The target was a DUF218 domain-containing protein from Cytophagales.

Target sequence: MRIILVLGSPNSNDGVLSEMAESRVKVCLSLYEKENTCIILTGGYGTHFNVTEKPHAFYLKEALLKNGIPESAILSLVESRHSVEDATESKSIIEEINPEEVLVVTSDYHLQRAKIIFSAVFSQSEIFKFIPASSEKVDSKILRPLLDHEKTAVKDLIENGVRF

Starting nanobody (VHH), numbered sequentially along the chain: EVQLLESGGGEVQPGGSLRLSCAASGFTFSDHSMSWYRQAPGKQREWVSTIGFTGFIEKAESVKGRFTISRDNAKNTLYLQMSSLRAEDTAVYYCAKPKYRIYREKRPSYMYWGQGTLVTVKP

Here is the predicted structure of the unmutated complex.
């Protein structure tokens, strides 16, 4: 049994997935193996994340269903408010399933921060593999602030640890 | 100590209506998504409908157009208005709250459950 854990990213005020989120969906589709794969989707709400009535994870679900993933493969929609909750709110689900591996799908620029967070939350780090979704097609005006934020956030995590 | 107490079940003729209620305590009701599930004899517990804390509603295909989930945050109460009932709707109906910040969870171990209320639709 494998888990694909797709981490959420901001969506528009109309619920339209960003280029970053679409890239994560494509990676999930490429990794999906019928009858051996369960999917967990993260992302709830936030002022700079998702202000719609539906959780961000719901929009990820819709995109996956539209591309042929059966609804039965999608186990949970996690309403995480930030990157730490992507891990903490998924922990009990993952531990109970006790999968052979967990494929954490997130954007290439977010990988380092995701690794730090998940290593702090889970004791069995060996089952986690972090799979990048390319940000190549993301507008540089959108991408540059994201890269700057990641540098600052990673430095803080290294110096001060993960705050739960 | 999360407590969920269902009521409103009973026996009804086909085509009839019932309104189920779930009184909730032990948590901040208005901050959480809430769901109804049901379990027919000899079958697995199945999801019926979810209402998010934002008011967003999802329903199973089998109950679309017939069942309406709602909530009253002032009374900490979840409702299920059931209409056009069919024999296949006969089941124990459960109020459910996820243990974590989850909109919908298909695995029962991550839910707090009520004790259930029986709905019987005559053949």
């Amino acid at each position: 049994m494998r888990i694909i854990l797709v981490l959420g990213s901001p969506n528009s005020n109309d619920g339209v997935l960003s280029e970053m989120a679409e890239s994560r969906v494509k990676v999930c589709l490429s990794l999906y193996e019928k009858e051996n794969t369960c999917i967990i989707l993260t992302g709830g709400y936030g002022t700079h994340f998702n202000v719609t009535e539906k959780p961000h994870a719901f929009y990820l679900k819709e995109a996956l269903l539209k591309n042929g993933i059966p609804e039965s493969a999608i186990l949970s929609l996690v309403e995480s408010r930030h990157s730490v909750e992507d891990a903490t709110e998924s922990k009990s689900i993952i531990e109970e399933i006790n999968p052979e591996e967990v494929l954490v799908v997130t954007s290439d620029y977010h990988l380092q921060r995701a690794k730090i967070i998940f290593s702090a939350v889970f004791s069995q780090s060996e089952i986690f593999k972090f799979i990048p979704a390319s940000s190549e097609k993301v507008d540089s005006k959108i991408l540059r602030p994201l890269l700057d934020h990641e540098k600052t956030a990673v430095k803080d995590l290294i110096e001060n640890g993960v705050r739960f | 100590e999360v407590q969920l107490l269902e009521s409103g079940g009973g026996e009804v003729q086909p085509g009839g209506s019932l309104r189920l209620s779930c009184a909730a305590s032990g948590f901040t009701f208005s901050d959480h998504s809430m769901s109804w599930y049901r379990q027919a004899p000899g079958k697995q517990r199945e999801w019926v409908s979810t209402i998010g804390f934002t008011g967003f509603i999802e329903k199973a295909e089998s109950v679309k157009g017939r069942f309406t989930i709602s909530r009253d945050n002032a009374k900490n109460t979840l409702y299920l208005q059931m209409s056009s009932l069919r024999a296949e709707d006969t089941a124990v109906y459960y109020c459910a709250k996820p243990k974590y910040r989850i909109y919908r969870e298909k695995r029962p171990s991550y839910m707090y459950w009520g004790q259930g209320t029986l709905v019987t639709v005559k053949p």

All structures and binding outcomes described here were predicted in silico from a model of the interface, and none was measured.

## Trial 1: I102Y and Y110R

In the I102Y/Y110R variant, the predicted interaction with the target was greatly weakened relative to the starting design, which remained the template. In the binder's CDR3, I102 had rested against target V78 and I93, while Y110 had covered target S92, I93 and E96 and hydrogen-bonded to E96. The variant could not be placed reliably. Added bulk or charge may have disrupted this partly nonpolar patch, but neither swap was isolated.

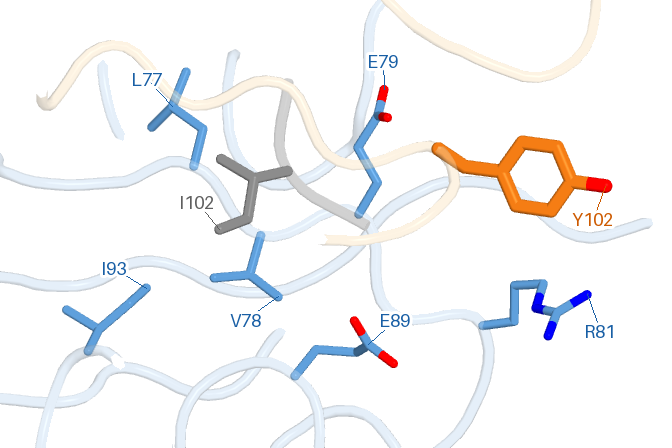
I102Y, overlaid on the template's pose near target V78 and I93, with the old side chain gray, the new one orange and target residues blue. The close-ups each come from a single predicted structure, whose polar contacts are dashed; a bond that most other predictions lack is treated as absent in the text.

## Trial 2: F56Y and Y103R

With F56Y and Y103R, the binder's computed affinity fell far below the template's. Binder F56, in CDR2, had contacted target E53, K54 and F58. Binder Y103, in CDR3, had lain against target P55, L77 and E79, pairing its backbone with that of L77. No dependable binding geometry emerged. Both swaps added polarity at packing positions, and either could have caused the loss.

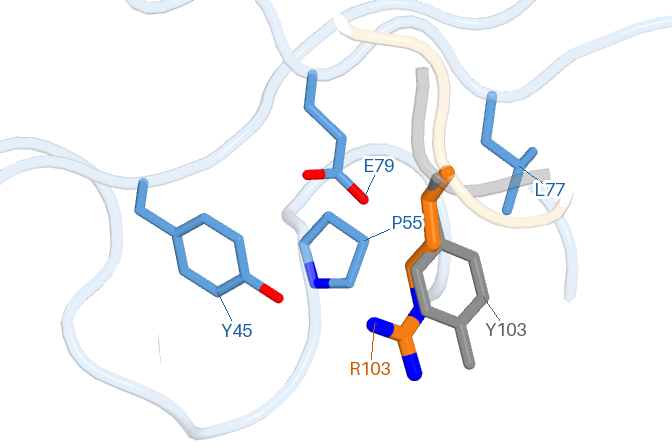
Y103R with target Y45, P55, L77 and E79.

## Trial 3: Y103K

Y103K alone was a probable large impairment to modelled binding. It replaced the ring beside target P55 and L77 with a flexible, charged chain, and the binder's placement became uncertain. Although target E79 offered an opposite charge nearby, the result suggested that nonpolar packing mattered more here.

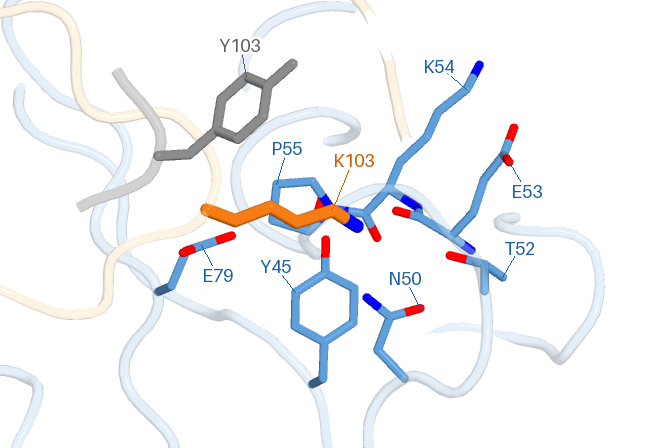
Y103K, overlaid on the template's pose near target Y45, P55 and E79.

## Trial 4: Y103N

In the Y103N variant, the computed interaction was much weaker, with no reliable complex. Asparagine could in principle have kept the backbone hydrogen bond to target L77, but its short, polar side chain was probably unable to cover target P55 and L77 as tyrosine had.

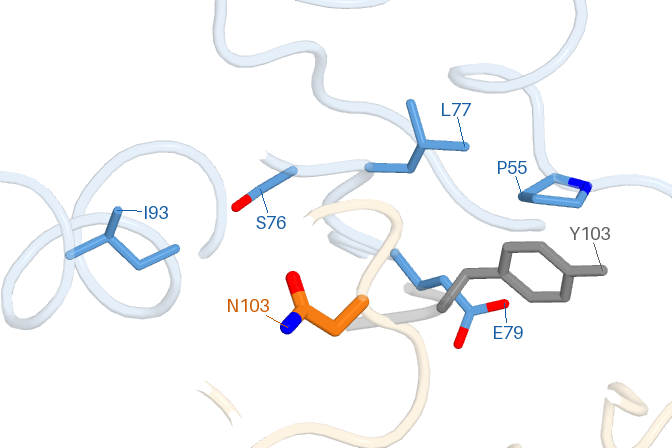
Y103N, overlaid on the template's pose near target P55, L77 and E79.

## Trial 5: K106T

With K106T, predicted affinity was neither appreciably raised nor lowered, and the template was kept. In CDR3, K106 had hydrogen-bonded to the target backbone at E71 and I74; threonine bonded to the backbone of target L75 instead. One polar contact apparently substituted for another, implying that the positive charge was dispensable.

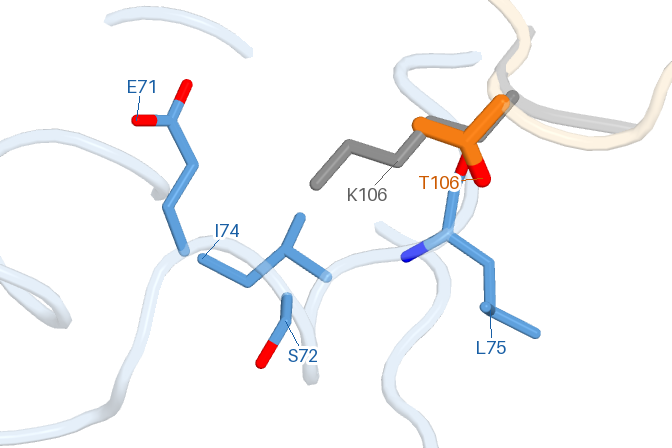
K106T with target E71, I74 and L75.

## Trial 6: R101N

R101N was a probable impairment to computed binding. In CDR3, R101 had formed a salt bridge with target E85 and lain along target E79, R81 and E89, while its backbone hydrogen-bonded to E79 and E89. The variant's contacts could not be assigned with confidence. Arginine's reach and charge likely suited this mostly acidic patch, despite the like charge of target R81.

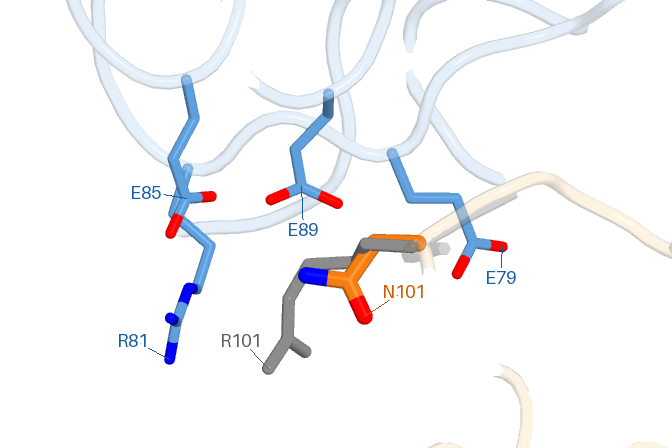
R101N with target E79, R81, E85 and E89.

## Trial 7: E105Y

In the E105Y variant, the predicted interaction was greatly strengthened, and this design became the template. The CDR3 glutamate had only hydrogen-bonded to target S76. Tyrosine lay across target L75, S76 and I93 and hydrogen-bonded to target E96. Nearby, binder R104 gained hydrogen bonds to target S76 and the I74 backbone, while binder F56 exchanged contact with target E53 for P55. A ring tipped with a hydroxyl plausibly suited this nonpolar surface and its acidic rim better than a carboxylate did.

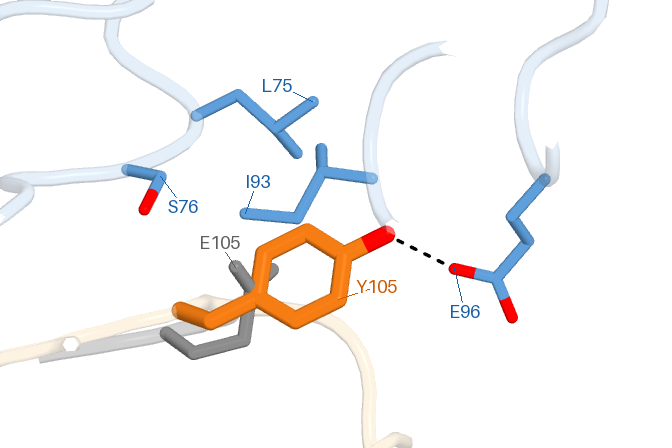
E105Y with target L75, S76, I93 and E96.

## Trial 8: Y103N and Y110K

With Y103N and Y110K, modelled affinity dropped far below that of the new template, and no trustworthy pose was obtained. The swaps removed the ring at binder position 103 from target P55, L77 and E79, and the ring at 110 from target S92 and E96. Y103N had already been damaging alone, so the effect of Y110K remained unresolved.

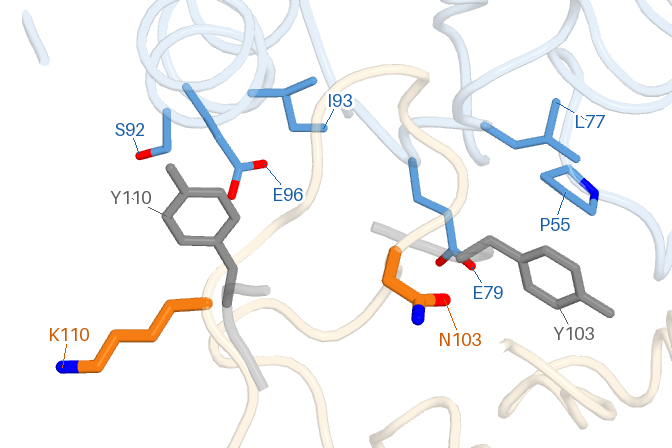
Y103N and Y110K, overlaid on the template's pose near target P55, L77, S92 and E96.

## Trial 9: F56Y

F56Y alone was a probable severe impairment to predicted binding. Tyrosine stayed against target K54 and F58 but lost P55. Other contacts also disappeared: binder E58 with target F58, binder Y103 with target P55, and binder Y105 with target S76. The added hydroxyl may have been difficult to accommodate, displacing CDR2 and loosening CDR3 with it.

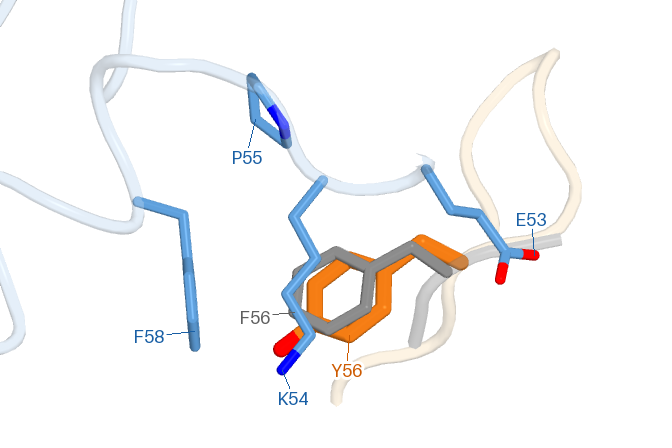
F56Y with target E53, K54, P55 and F58.

## Trial 10: R101H

In the R101H variant, the modelled interaction was greatly weakened. Histidine kept the backbone hydrogen bonds to target E79 and E89, but lost the salt bridge to E85 and the packing against E79 and R81. Binder Y100, R104 and Y105 also lost some contact with the target. Backbone bonding therefore seemed insufficient without a long, positively charged side chain.

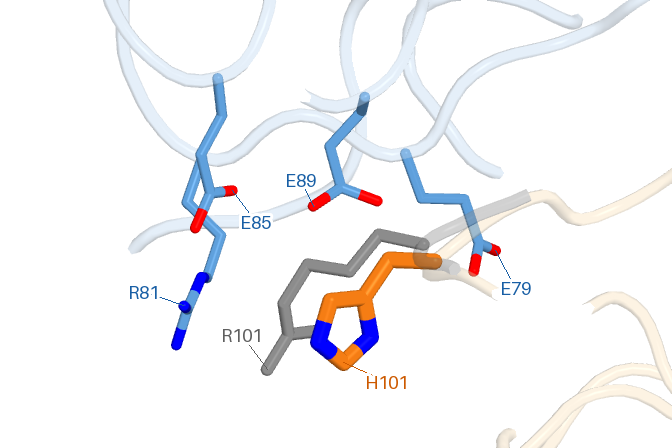
R101H with target E79, R81, E85 and E89.

## Trial 11: Y105N

With Y105N, expected affinity was sharply lowered relative to the template, and the binding geometry became uncertain. Asparagine could still donate hydrogen bonds, but it was probably too small to span target L75, S76 and I93 and reach E96 as tyrosine had.

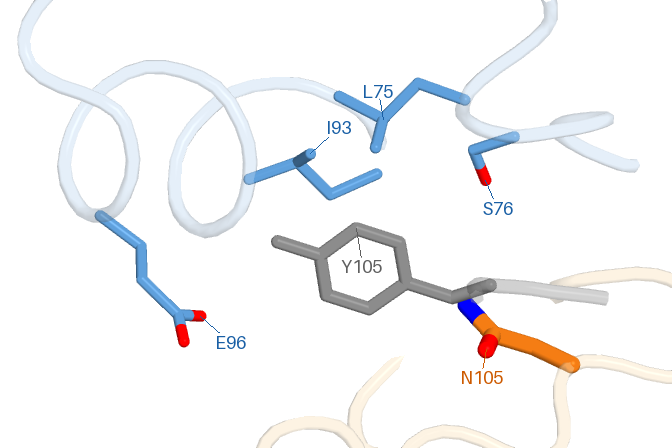
Y105N with target L75, S76, I93 and E96.

## Trial 12: R101V

R101V was a probable major impairment to computed binding, with no reliable placement of the binder. Short, nonpolar valine could not reproduce arginine's salt bridge to target E85. Together with the asparagine and histidine variants, this pointed to a need for length and positive charge.

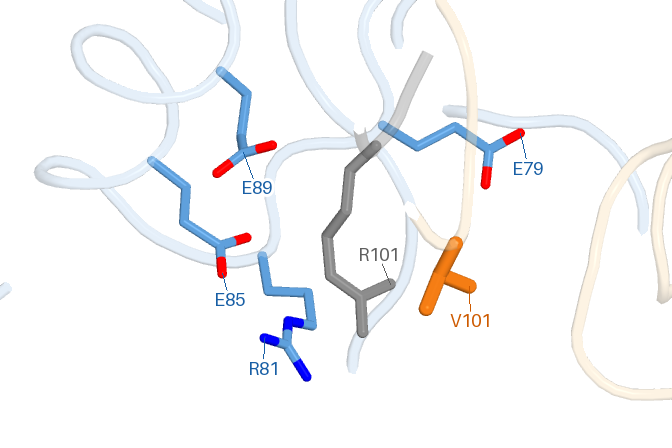
R101V, overlaid on the template's pose near target E79, R81, E85 and E89.

## Trial 13: F56L and I102M

In the F56L/I102M variant, the predicted interaction was far weaker. In the template, binder F56 had met target K54, P55 and F58, and binder I102 had touched target I93. The variant gave no dependable contacts. Both replacements were hydrophobic, which suggested that shape mattered at one or both positions.

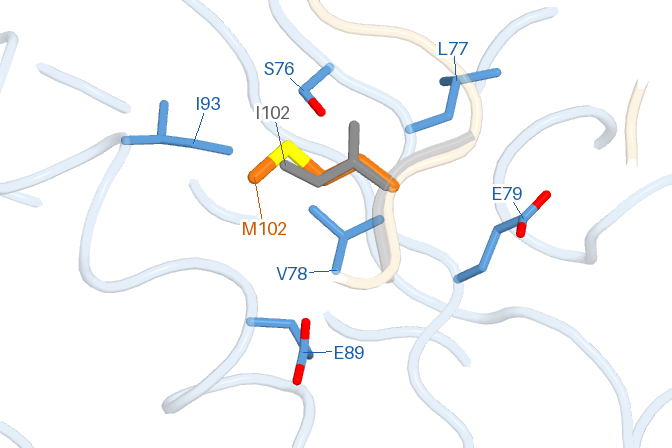
I102M with target V78, E89 and I93.

## Trial 14: Y105I

With Y105I, computed affinity was greatly lowered. Isoleucine retained contact with target S76 and I93, but lost L75 and the hydrogen bond to E96. Binder R104 also lost its bond to the backbone of target I74. New hydrogen bonds from binder Y110 to target E96 and the I93 backbone apparently did not compensate. Position 105 seemed to require tyrosine's broad ring, its hydroxyl, or both.

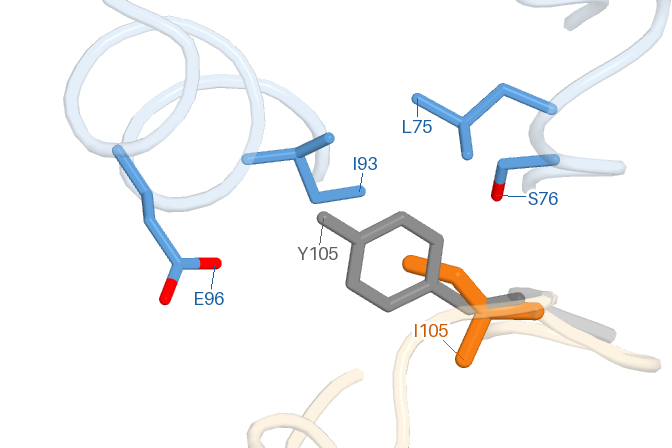
Y105I with target L75, S76, I93 and E96.

## Trial 15: R101D and R107I

R101D with R107I was a probable large impairment to modelled binding, and left the pose uncertain. Aspartate put a negative charge where arginine had faced target E79, E85 and E89, whereas binder R107, also in CDR3, had only grazed target L75, E96 and I97. Charge repulsion was a plausible explanation, although the paired swaps could not be separated.

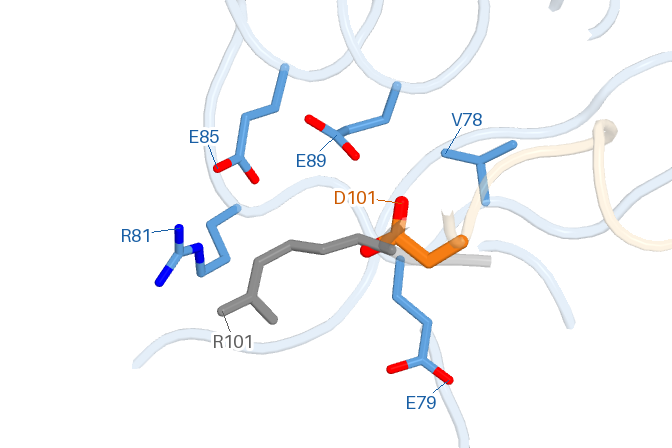
R101D, overlaid on the template's pose near target E79, R81, E85 and E89.

## Trial 16: Y100L and Y103M

In the Y100L/Y103M variant, the predicted interaction was strengthened, and both CDR3 swaps joined E105Y in the template. Leucine gave up tyrosine's hydrogen bond to target S92 but packed against both S92 and I93. Methionine kept the backbone pairing with target L77 and the contacts with L77 and E79, though not P55. Binder I102 shifted from target I93 to V78, and binder Y105 lost contact with target S76.

Unlike lysine or asparagine, methionine offered a long, uncharged, nonpolar chain, which may explain its acceptance at position 103. The gain could not be credited to either swap alone.

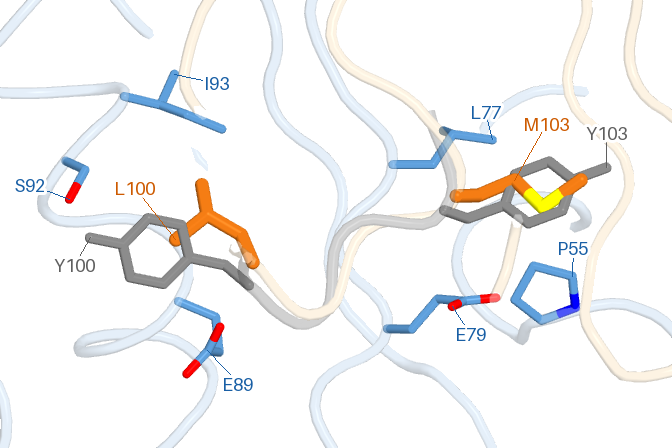
Y103M and Y100L with target P55, L77, E79, S92 and I93.

## Trial 17: K106N

With K106N, modelled affinity was raised above the template's, and the swap was carried forward. In this template, lysine had hydrogen-bonded to the backbone of target E71. Asparagine bonded to the backbone of target I74 instead and settled against L75, while preserving the main-chain pairing with L75. A compact amide may have fitted this target loop more closely than the flexible lysine.

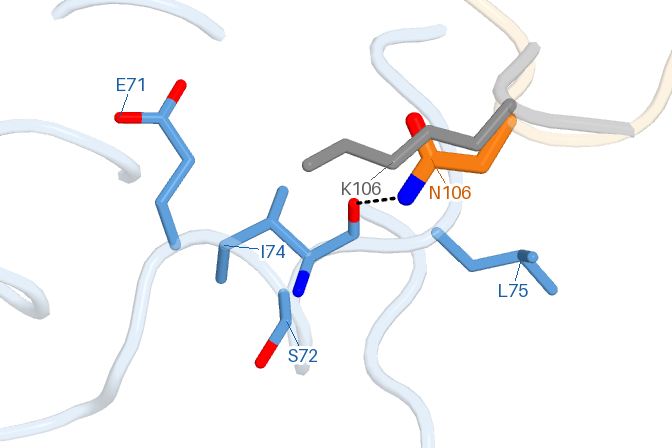
K106N with target E71, I74 and L75.

## Trial 18: N106A

N106A was a probable severe impairment to predicted binding, and asparagine was retained. Alanine kept the packing and backbone pairing with target L75 but could not hydrogen-bond to the backbone of I74. Binder R104 also lost its bonds to the target backbone at I74 and L77, although binder F56 regained contact with target E53. Lysine, threonine and asparagine had all offered side-chain hydrogen bonds to the target backbone, so such a bond probably helped to seat this part of CDR3.

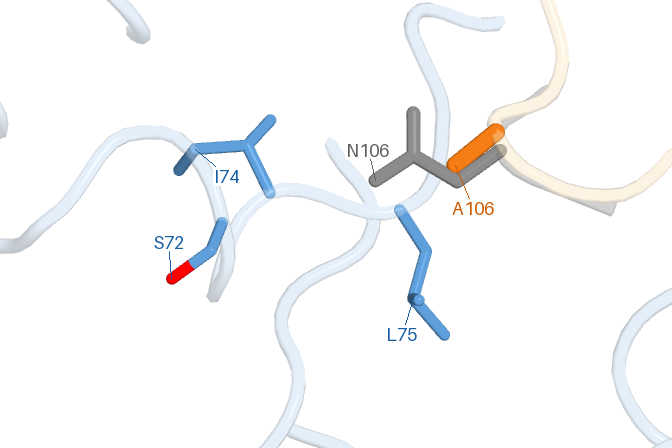
N106A with target S72, I74 and L75.

## Final design and target preferences

The best design came from trial 17. It carried Y100L, Y103M, E105Y and K106N, had a confidently modelled interface, and ranked far above the start in predicted binding.

Final sequence: EVQLLESGGGEVQPGGSLRLSCAASGFTFSDHSMSWYRQAPGKQREWVSTIGFTGFIEKAESVKGRFTISRDNAKNTLYLQMSSLRAEDTAVYYCAKPKLRIMRYNRPSYMYWGQGTLVTVKP

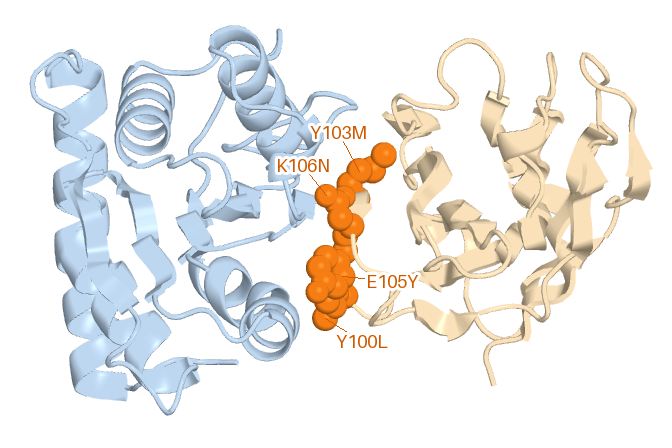
The whole final complex, with the target pale blue, the binder pale orange and the side chains that differ from the start as orange spheres.

The predictions favored a CDR3 that ran along the target's S76–V78 strand and its flanking loops, with binder positions 101, 103, 104 and 106 pairing with the backbone of target E79, L77 and L75. On that frame, single swaps supported a long, positive arginine at 101 to reach target E85, and a tyrosine at 105 to cover target L75 and I93 while bonding to E96. At 106 they supported a hydrogen-bond donor, preferably asparagine, directed at the target backbone. In CDR2, phenylalanine was preferred at 56, against target K54, P55 and F58.

Binder position 103 favored a large, uncharged side chain, either tyrosine or, alongside L100, methionine. Support for binder L100, I102 and Y110, which together covered target V78 and the helix bearing S92, I93 and E96, came only from paired swaps. Binder R104 formed a salt bridge with target E71, and binder F53 and T54 contacted target Y45, but these were never varied.

The predictions disfavored an added hydroxyl at binder position 56, shorter side chains lacking a stable positive charge at 101, lysine or asparagine at 103, the nonaromatic residues tried at 105, and loss of the side-chain hydrogen bond at 106.